The target is L-dopachrome isomerase from Desulfovibrionaceae: MPFIKVETNVRVRDVAGSTKRLSELAAELLDKPEIYVLAVLEPEKSLIFGGTPDPAAYVTLDSIRLPEDRIPKFSAAVCAFLEKEYSIPGNRVYIAFSDIMPHRFGWDGRTF

The starting antibody Fv, with heavy (HC) and light (LC) chains each numbered sequentially: VH: QVQLQESGPGLVAPSQSLSITCTVSGFSPPEPIDNWVRQPPGKGLEWLGMIFAIDKTNYNSALKSRLSISKDNSKSQVFLKMNSLHTDDTARYYCARYEDLGLEYWGQGTTLTVSS VL: DIVLTQSPASLSASVGETVTITCRASGNIVYSLAWYQQKQGKSPQLLVYSASRLADGVPSRFSGSGSGTQYSLKINSLQPEDFGSYYCQHSYKDVATFGGGTKLEIK

The two are predicted to dock like this:
């Protein structure tokens, strides 16, 4: 039931492969089956961070039962992924984490 | 609560095939993952494989060539098929359901004896 | 494939004691580890998931810990109903393996 989205101004050579690795990251961090992960990569966006167009990203990570005590580790792992994959330094990344109530999360015409 | 019950042949000869059915009853959440686990007499648990809500399957790599897991949602049934049985396949076979925590629900298991 | 090594294989303890069971993974499973209790002649029951989170209805005297390759289950103040077998299980990358088990017997 995880959702992860990366919006960045960086070009990505292998969008499909990179999106797959993002999906694997989300499943690993949240300890959930990857088959329930929705991953979105949006490269080449118009971004200004701190007044400059240098490499930057905004990340959304949503899940039911988001483990609050692990969020600092998730932040570090996402930043490490973005630096390794896209050469985006962690100080140019914002991440929004959302713990979604099951009754407000839908799939297959139902809620959790 | 979800309840699971296994049913199978009990006794099978070597080289034959096994077919075990897990019947699921009670309220089921939208995204369960059903698993098969076996336990030889006096030994530990061995995971066999799983089937996702969207019919994707993953198997124990050591047994993958002999295993098939399928399901029939209209009958609330999950199936385990195992070919080329050996005496070492003698065990209690469980179905177990993952709902988001771990294997939260287990059947009582059914015993398979493989004997010539 | 990831192998889980449980220790000890068996353990004797008295009611009221505290015990710890360990589970070592042959590769990093992050924290994708669960603990199960199996009493003689019964099906396994989930105790702990995601290394340290208690399943519903599990007493707080049970606790799990660990990450990476090293995990443990601690049982504080053992009760008579706690004797039986304990198994760790990983589900890392949508496959699973059980540890060899630990038999906890009354001393």
């Amino acid at each position: 039931m995880p959702f992860i989205k990366v919006e960045t101004n960086v070009r990505v050579r292998d969008v499909a492969g990179s999106t797959k690795r993002l999906s694997e990251l989300a499943a690993e961090l949240l300890d959930k089956p990857e088959i329930y992960v929705l991953a979105v990569l949006e490269p080449e966006k118009s971004l200004i961070f701190g007044g400059t167009p240098d490499p930057a990203a905004y990340v959304t990570l949503d899940s039911i039962r988001l483990p609050e005590d692990r969020i600092p580790k998730f932040s570090a792992a996402v930043c490490a992924f973005l630096e390794k994959e896209y050469s985006i330094p962690g100080n140019r990344v914002y991440i929004a984490f959302s713990d979604i109530m099951p009754h407000r999360f839908g799939w297959d015409g139902r809620t959790f | 609560q979800v309840q699971l019950q296994e049913s199978g042949p009990g006794l099978v000869a070597p080289s034959q095939s096994l077919s075990i059915t897990c019947t699921v009853s009670g309220f089921s959440p939208p995204e369960p993952i059903d698993n098969w686990v076996r336990q030889p007499p006096g030994k530990g648990l061995e995971w066999l494989g799983m089937i996702f809500a969207i019919d994707k399957t993953n198997y124990n790599s050591a047994l993958k060539s002999r295993l098939s897991i399928s399901k029939d949602n209209s009958k609330s049934q999950v199936f385990l098929k195992m070919n080329s049985l050996h005496t070492d396949d003698t065990a209690r076979y469980y179905c177990a359901r993952y709902e988001d925590l771990g294997l939260e629900y287990w059947g009582q298991g059914t015993t398979l004896t493989v004997s010539s | 494939d990831i192998v889980l090594t449980q220790s000890p294989a068996s353990l004797s303890a008295s009611v009221g004691e505290t015990v710890t069971i360990t589970c070592r993974a042959s590769g990093n499973i992050v924290y994708s580890l669960a603990w199960y209790q199996q009493k003689q002649g019964k099906s396994p029951q989930l105790l702990v998931y995601s290394a340290s989170r208690l399943a519903d209805g599990v007493p707080s005297r049970f606790s799990g810990s660990g990450s990476g390759t090293q995990y443990s289950l601690k049982i504080n103040s053992l009760q008579p109903e706690d004797f039986g077998s304990y198994y760790c299980q990983h589900s890392y990358k949508d496959v699973a393996t059980f540890g060899g088990g630990t038999k906890l017997e009354i001393k």

All structures and outcomes here are computed, and none rests on a binding measurement.

Could LC Ser32Tyr + LC Asp94Asn give the binder a tighter hold on the target?

Prediction: No, a much looser hold. In the parent sequence, LC Ser32 (CDR-L1) hydrogen-bonds to target Asp31, while LC Asp94 (CDR-L3) lies against target Pro33 and bonds to the Glu34 backbone. The variant cannot be placed reliably, and either added bulk or lost charge could be responsible.

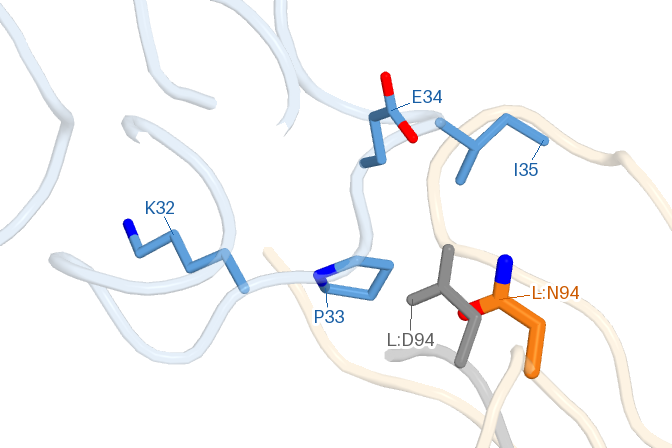
LC Asp94Asn near target Pro33 and Glu34, with the old side chain gray, the new one orange and target residues blue. Throughout, dashed lines are the polar contacts of just the one model drawn; the text follows the consensus of the predictions, so the two can differ.

Could HC Ile33Val + LC Tyr31Phe + LC Arg53Ser boost affinity for the target?

Prediction: No, binding likely falls sharply. HC Ile33 (CDR-H1) normally touches target Pro33 and Tyr36, LC Tyr31 hydrogen-bonds to the target's Leu29 backbone, and LC Arg53 (CDR-L2) forms a salt bridge with target Asp69. No dependable complex emerges, so the blame cannot be assigned.

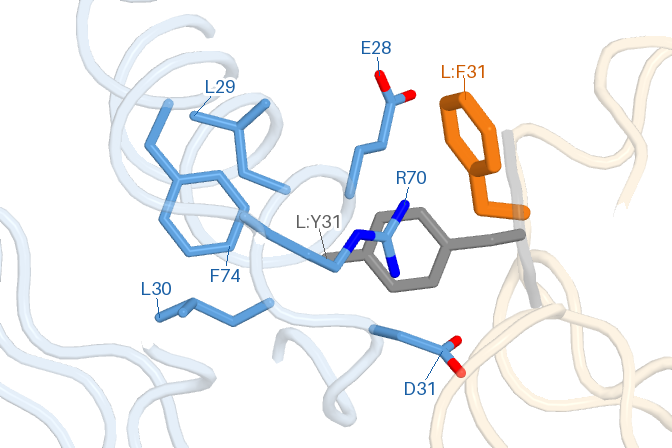
LC Tyr31Phe near target Leu29, Asp31 and Arg70.

Is the effect of HC Pro32Tyr on affinity enhancing, neutral or detrimental?

Prediction: Neutral. Proline and tyrosine both only graze target Tyr36, so the larger ring seems to add little, although HC Ser28 gains a backbone hydrogen bond to target Arg110.

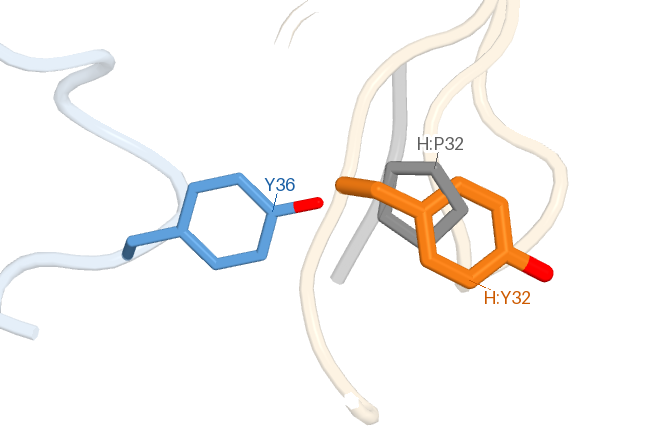
HC Pro32Tyr beside target Tyr36.

Could HC Leu101Ile + LC Arg53Gln + LC Ser91Gly tighten the hold?

Prediction: No, the hold stays similar. HC Ile101 (CDR-H3) rests on target Arg65 as leucine does. LC Gln53 gives up the salt bridge to target Asp69, and LC Gly91 loses a faint touch on target Asp31. New packing elsewhere, including HC Pro29 on target Phe112, may compensate.

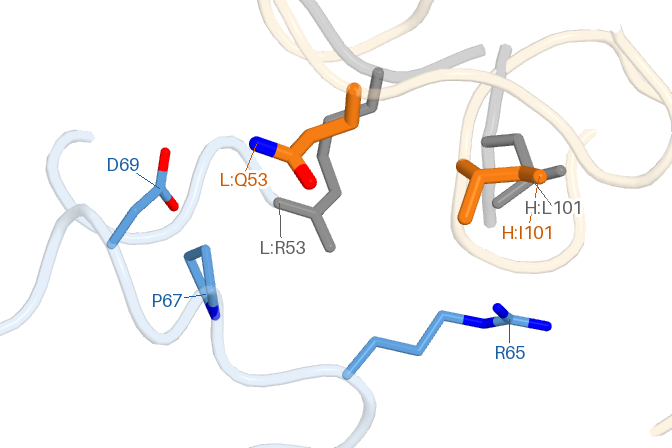
LC Arg53Gln and HC Leu101Ile with target Arg65, Pro67 and Asp69.

Could LC Asp94Ile boost binding?

Prediction: No, it likely reduces binding severely, leaving no credible binding arrangement. This lone mutation suggests that the site beside target Pro33 and Glu34 suits a small, acidic side chain much better than a branched hydrocarbon.

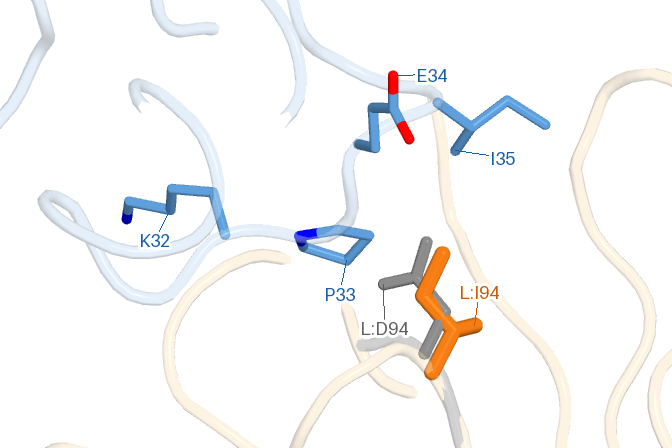
LC Asp94Ile near target Lys32, Pro33, Glu34 and Ile35.

How would you classify the effect of HC Glu31Gln + HC Ile54Leu + LC Tyr31Phe on affinity?

Prediction: Enhancing, and this variant becomes the parent sequence. HC Gln31 keeps glutamate's packing on target Tyr36, Trp107 and Phe112, and adds hydrogen bonds to the target's Met1 backbone and, through its own backbone, to Tyr36. Its amide can donate a hydrogen bond, which a carboxylate cannot. HC Leu54 (CDR-H2) reaches target Trp107 as well as Ile35. LC Phe31 loses the bond to target Leu29 but stays against Arg70. No one mutation can take the credit.

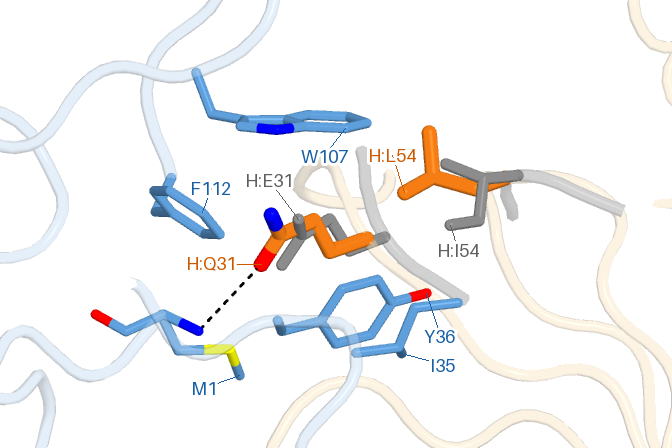
HC Glu31Gln and HC Ile54Leu with target Met1, Ile35, Tyr36, Trp107 and Phe112.

Could HC Glu99Asp give a tighter hold?

Prediction: No, a looser hold. This CDR-H3 residue trades a marginal contact with target Met1 for one with Arg65, and HC Pro29 leaves target Phe112. Such small changes do not clearly explain the loss.

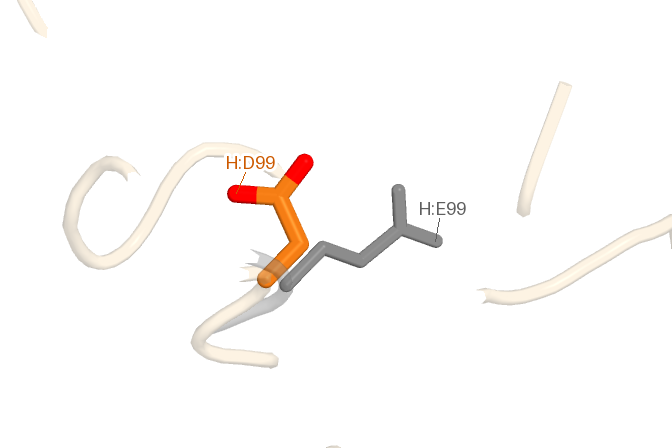
HC Glu99Asp, with no target residue near enough to be drawn.

Could HC Pro30Thr + HC Tyr98Leu + HC Asp100Arg raise affinity?

Prediction: No, affinity likely drops steeply, and the binder finds no convincing position. In the parent sequence, HC Pro30 nestles against target Trp107, Arg110, Thr111 and Phe112, HC Tyr98 touches target Pro33, and HC Asp100 forms salt bridges with target Lys32 and Arg65. Putting arginine between two positive charges is a plausible cause, though not an isolated one.

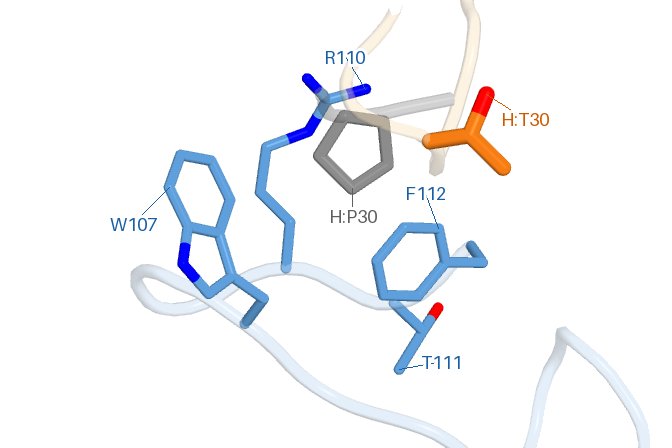
HC Pro30Thr, overlaid on the parent sequence's pose, with target Trp107, Arg110, Thr111 and Phe112.

Is HC Ala53Asp + LC Phe31Glu enhancing, neutral or detrimental for affinity?

Prediction: Neutral. HC Asp53 keeps its backbone bond to target Tyr36 but packs against Trp107 instead. LC Glu31 replaces ring packing on target Arg70 with salt bridges to Arg70 and Lys73. Hydrogen bonds lost at HC Gln31 and LC Ser50, and the cost of stripping water from charges, may cancel the gain.

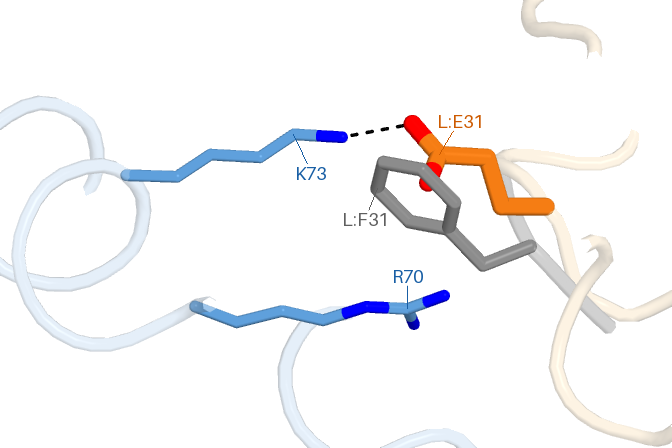
LC Phe31Glu with target Arg70 and Lys73.

Could LC Phe31Thr + LC Ser50Tyr + LC Arg53Ile strengthen the grip?

Prediction: No, a far weaker grip, with no trustworthy bound structure. The mutations remove the ring on target Arg70, the serine hydroxyl that bonds to target Asp31 and Arg70, and the charge paired with target Asp69. Together they probably disrupt this polar patch.

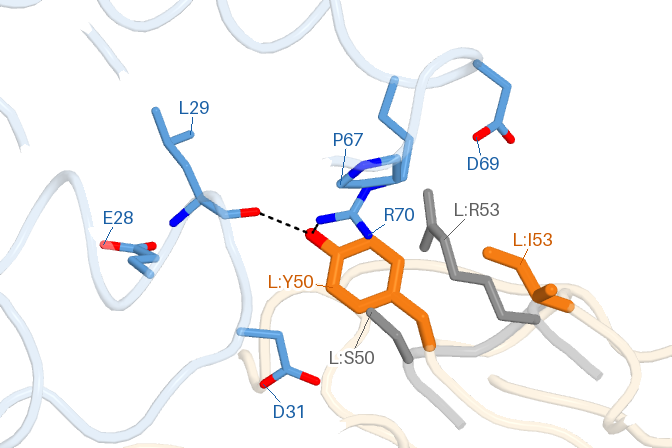
LC Ser50Tyr and LC Arg53Ile near target Asp31, Pro67, Asp69 and Arg70.

Could HC Lys56Tyr + LC Ser50Gly boost binding?

Prediction: No, binding likely suffers greatly, and the complex is unresolved. HC Lys56 ordinarily lies on target Ile35, and glycine at LC 50 cannot make side-chain hydrogen bonds. Both replacements of LC Ser50 accompany large losses, which hints that it matters, but neither comes alone.

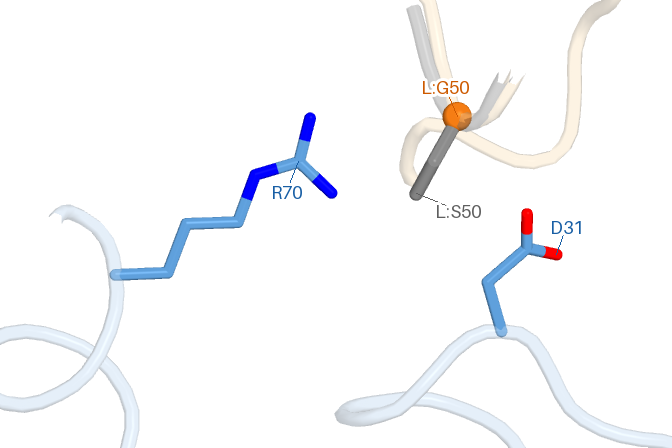
LC Ser50Gly with target Asp31 and Arg70.

How would you classify the effect of HC Ser28His + HC Tyr98Phe + LC Tyr92Phe on affinity?

Prediction: Detrimental. HC His28 preserves the backbone bond to target Arg110, but HC Phe98 only skims target Pro33, and LC Phe92 loses tyrosine's hydrogen bond and packing with target Glu28. The missing hydroxyls are the likeliest explanation.

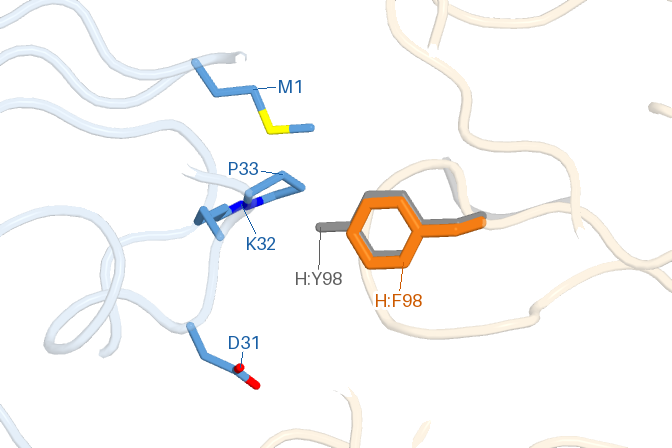
HC Tyr98Phe near target Met1, Asp31, Lys32 and Pro33.

Could HC Pro32Thr give a tighter hold?

Prediction: Yes, a tighter hold, and the mutation joins the parent sequence. The backbone bond to target Tyr36 persists, while HC Pro29, Pro30 and Gln31 each lose a contact, so the contacts do not explain the gain. Simply removing proline may not be enough, since tyrosine here is neutral in the starting sequence.

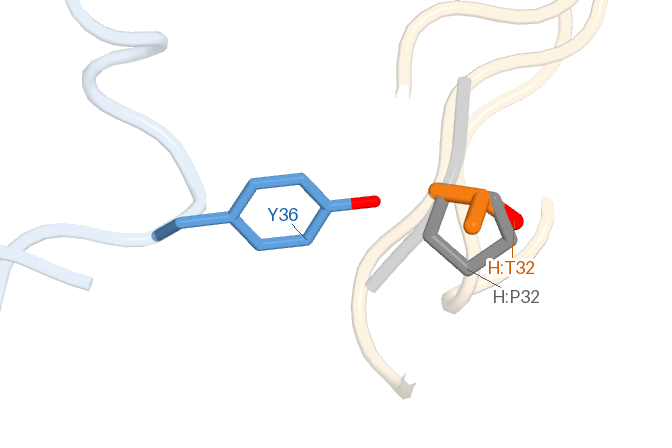
HC Pro32Thr beside target Tyr36.

Could HC Phe27Arg + HC Ile33Val boost affinity?

Prediction: Yes, it likely boosts binding, and both mutations are kept. HC Val33 stays on target Tyr36 but releases Pro33, which HC Phe52 now contacts. HC Pro29 and Pro30 regain target Phe112 and Arg110, respectively. Better seating of the loops may outweigh HC Arg27 putting a like charge near target Arg110, which phenylalanine only brushes. With HC Ile33Val and LC Tyr31Phe now both accepted, their earlier setback may reflect LC Arg53Ser or that particular combination.

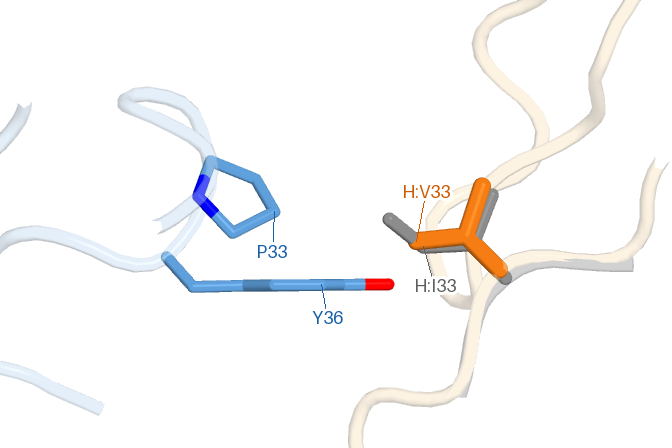
HC Ile33Val with target Pro33 and Tyr36.

Is HC Lys56Met enhancing, neutral or detrimental for affinity?

Prediction: Neutral. Methionine lies on target Ile35 just as lysine does, suggesting that the long, flexible chain matters more than its charge.

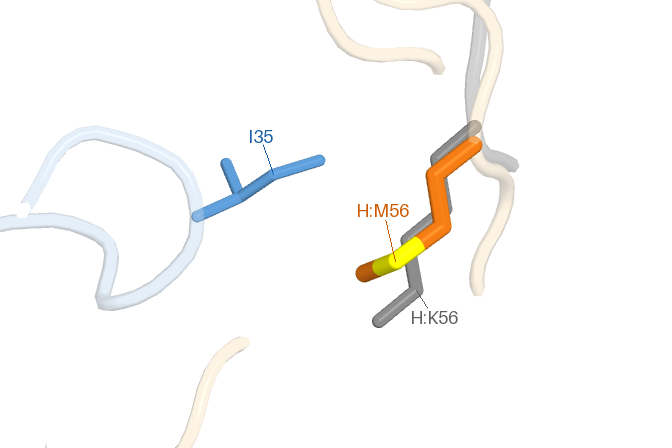
HC Lys56Met against target Ile35.

Could HC Tyr98Trp tighten the hold?

Prediction: No, the hold stays similar. Tryptophan keeps the contact with target Pro33 and extends to Met1 and Tyr36. The site appears to have room for a larger ring without rewarding it.

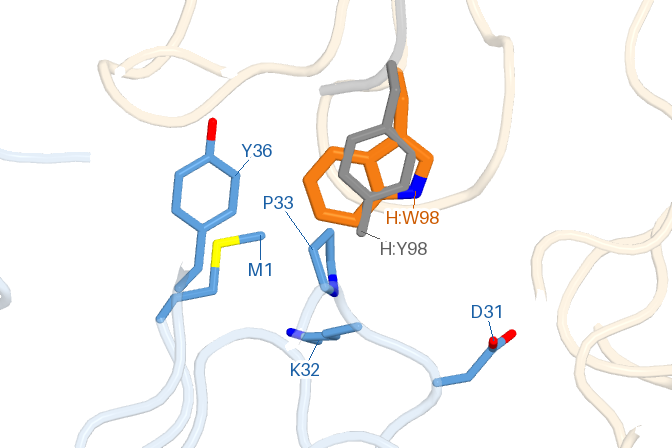
HC Tyr98Trp with target Met1, Pro33 and Tyr36.

Could HC Gln31Tyr + HC Leu54Trp + LC Asp94Arg boost binding?

Prediction: No, it likely reduces binding drastically, and the binder's placement is uncertain. Two bulky rings replace residues that both touch target Trp107, and the amide bonded to the target's Met1 backbone disappears. Crowding is possible, but the charge reversal at LC 94, beside target Pro33, is also suspect given the result with isoleucine there.

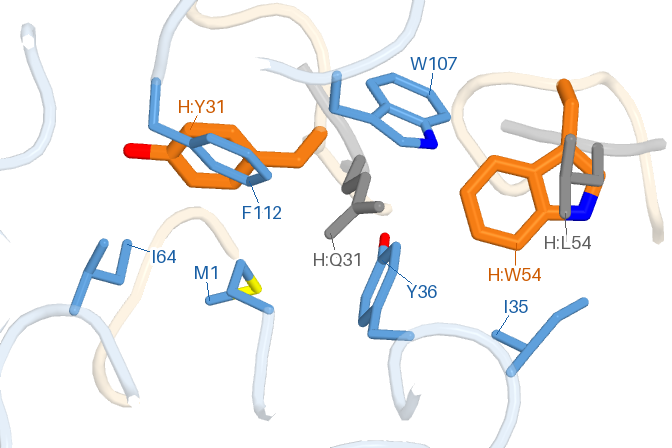
HC Gln31Tyr and HC Leu54Trp near target Met1, Ile35, Tyr36, Trp107 and Phe112.

How would you classify the effect of HC Phe52Met + HC Lys56Asp on affinity?

Prediction: Detrimental. HC Phe52 spans target Pro33, Ile35 and Tyr36, whereas methionine reaches only Ile35. HC Asp56 still touches target Ile35, but HC Leu54 no longer does. Thinner hydrophobic cover, a carboxylate beside a nonpolar residue, or both may account for the loss.

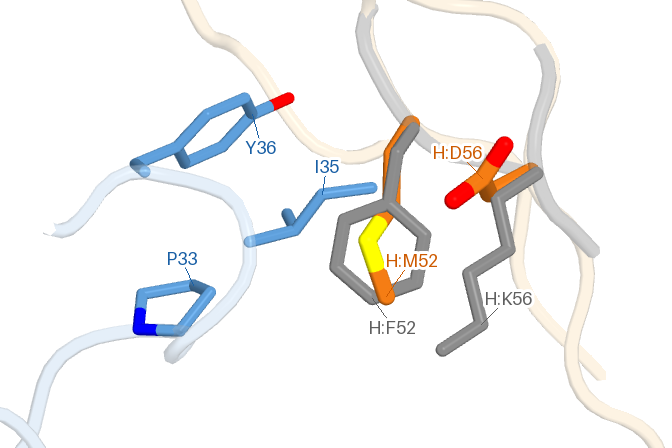
HC Phe52Met and HC Lys56Asp with target Pro33, Ile35 and Tyr36.

The best design carries HC Phe27Arg + HC Glu31Gln + HC Pro32Thr + HC Ile33Val + HC Ile54Leu + LC Tyr31Phe, and is predicted to bind far better than the start: VH: QVQLQESGPGLVAPSQSLSITCTVSGRSPPQTVDNWVRQPPGKGLEWLGMIFALDKTNYNSALKSRLSISKDNSKSQVFLKMNSLHTDDTARYYCARYEDLGLEYWGQGTTLTVSS VL: DIVLTQSPASLSASVGETVTITCRASGNIVFSLAWYQQKQGKSPQLLVYSASRLADGVPSRFSGSGSGTQYSLKINSLQPEDFGSYYCQHSYKDVATFGGGTKLEIK

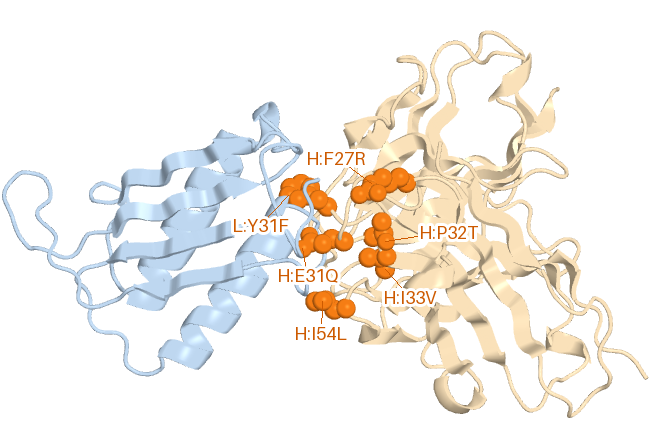
The whole final complex, with the target pale blue, the binder pale orange and side chains that differ from the start as orange spheres.

The predictions favor close, mostly nonpolar cover of target Pro33, Ile35, Tyr36, Trp107 and Phe112. HC Pro30, Gln31, Val33, Phe52 and Leu54 supply it, with Gln31 also bonding to the target's Met1 backbone. They favor threonine at HC 32 and glutamate at HC 99, for reasons the contacts leave unclear, and accept lysine or methionine at HC 56 and tyrosine or tryptophan at HC 98.

Around that patch, they favor matched polar partners: HC Asp100 for target Lys32 and Arg65, LC Ser32 and Ser50 for target Asp31, and LC Tyr92 for target Glu28. LC 94 is best left as aspartate, while LC 31 and 53 allow some variation. They argue against reversing the acidic charges, replacing the hydrogen-bonding serines or removing the ring at HC 52, although those warnings come from combined mutations. Extra bulk or extra salt bridges do not by themselves bring a predicted gain.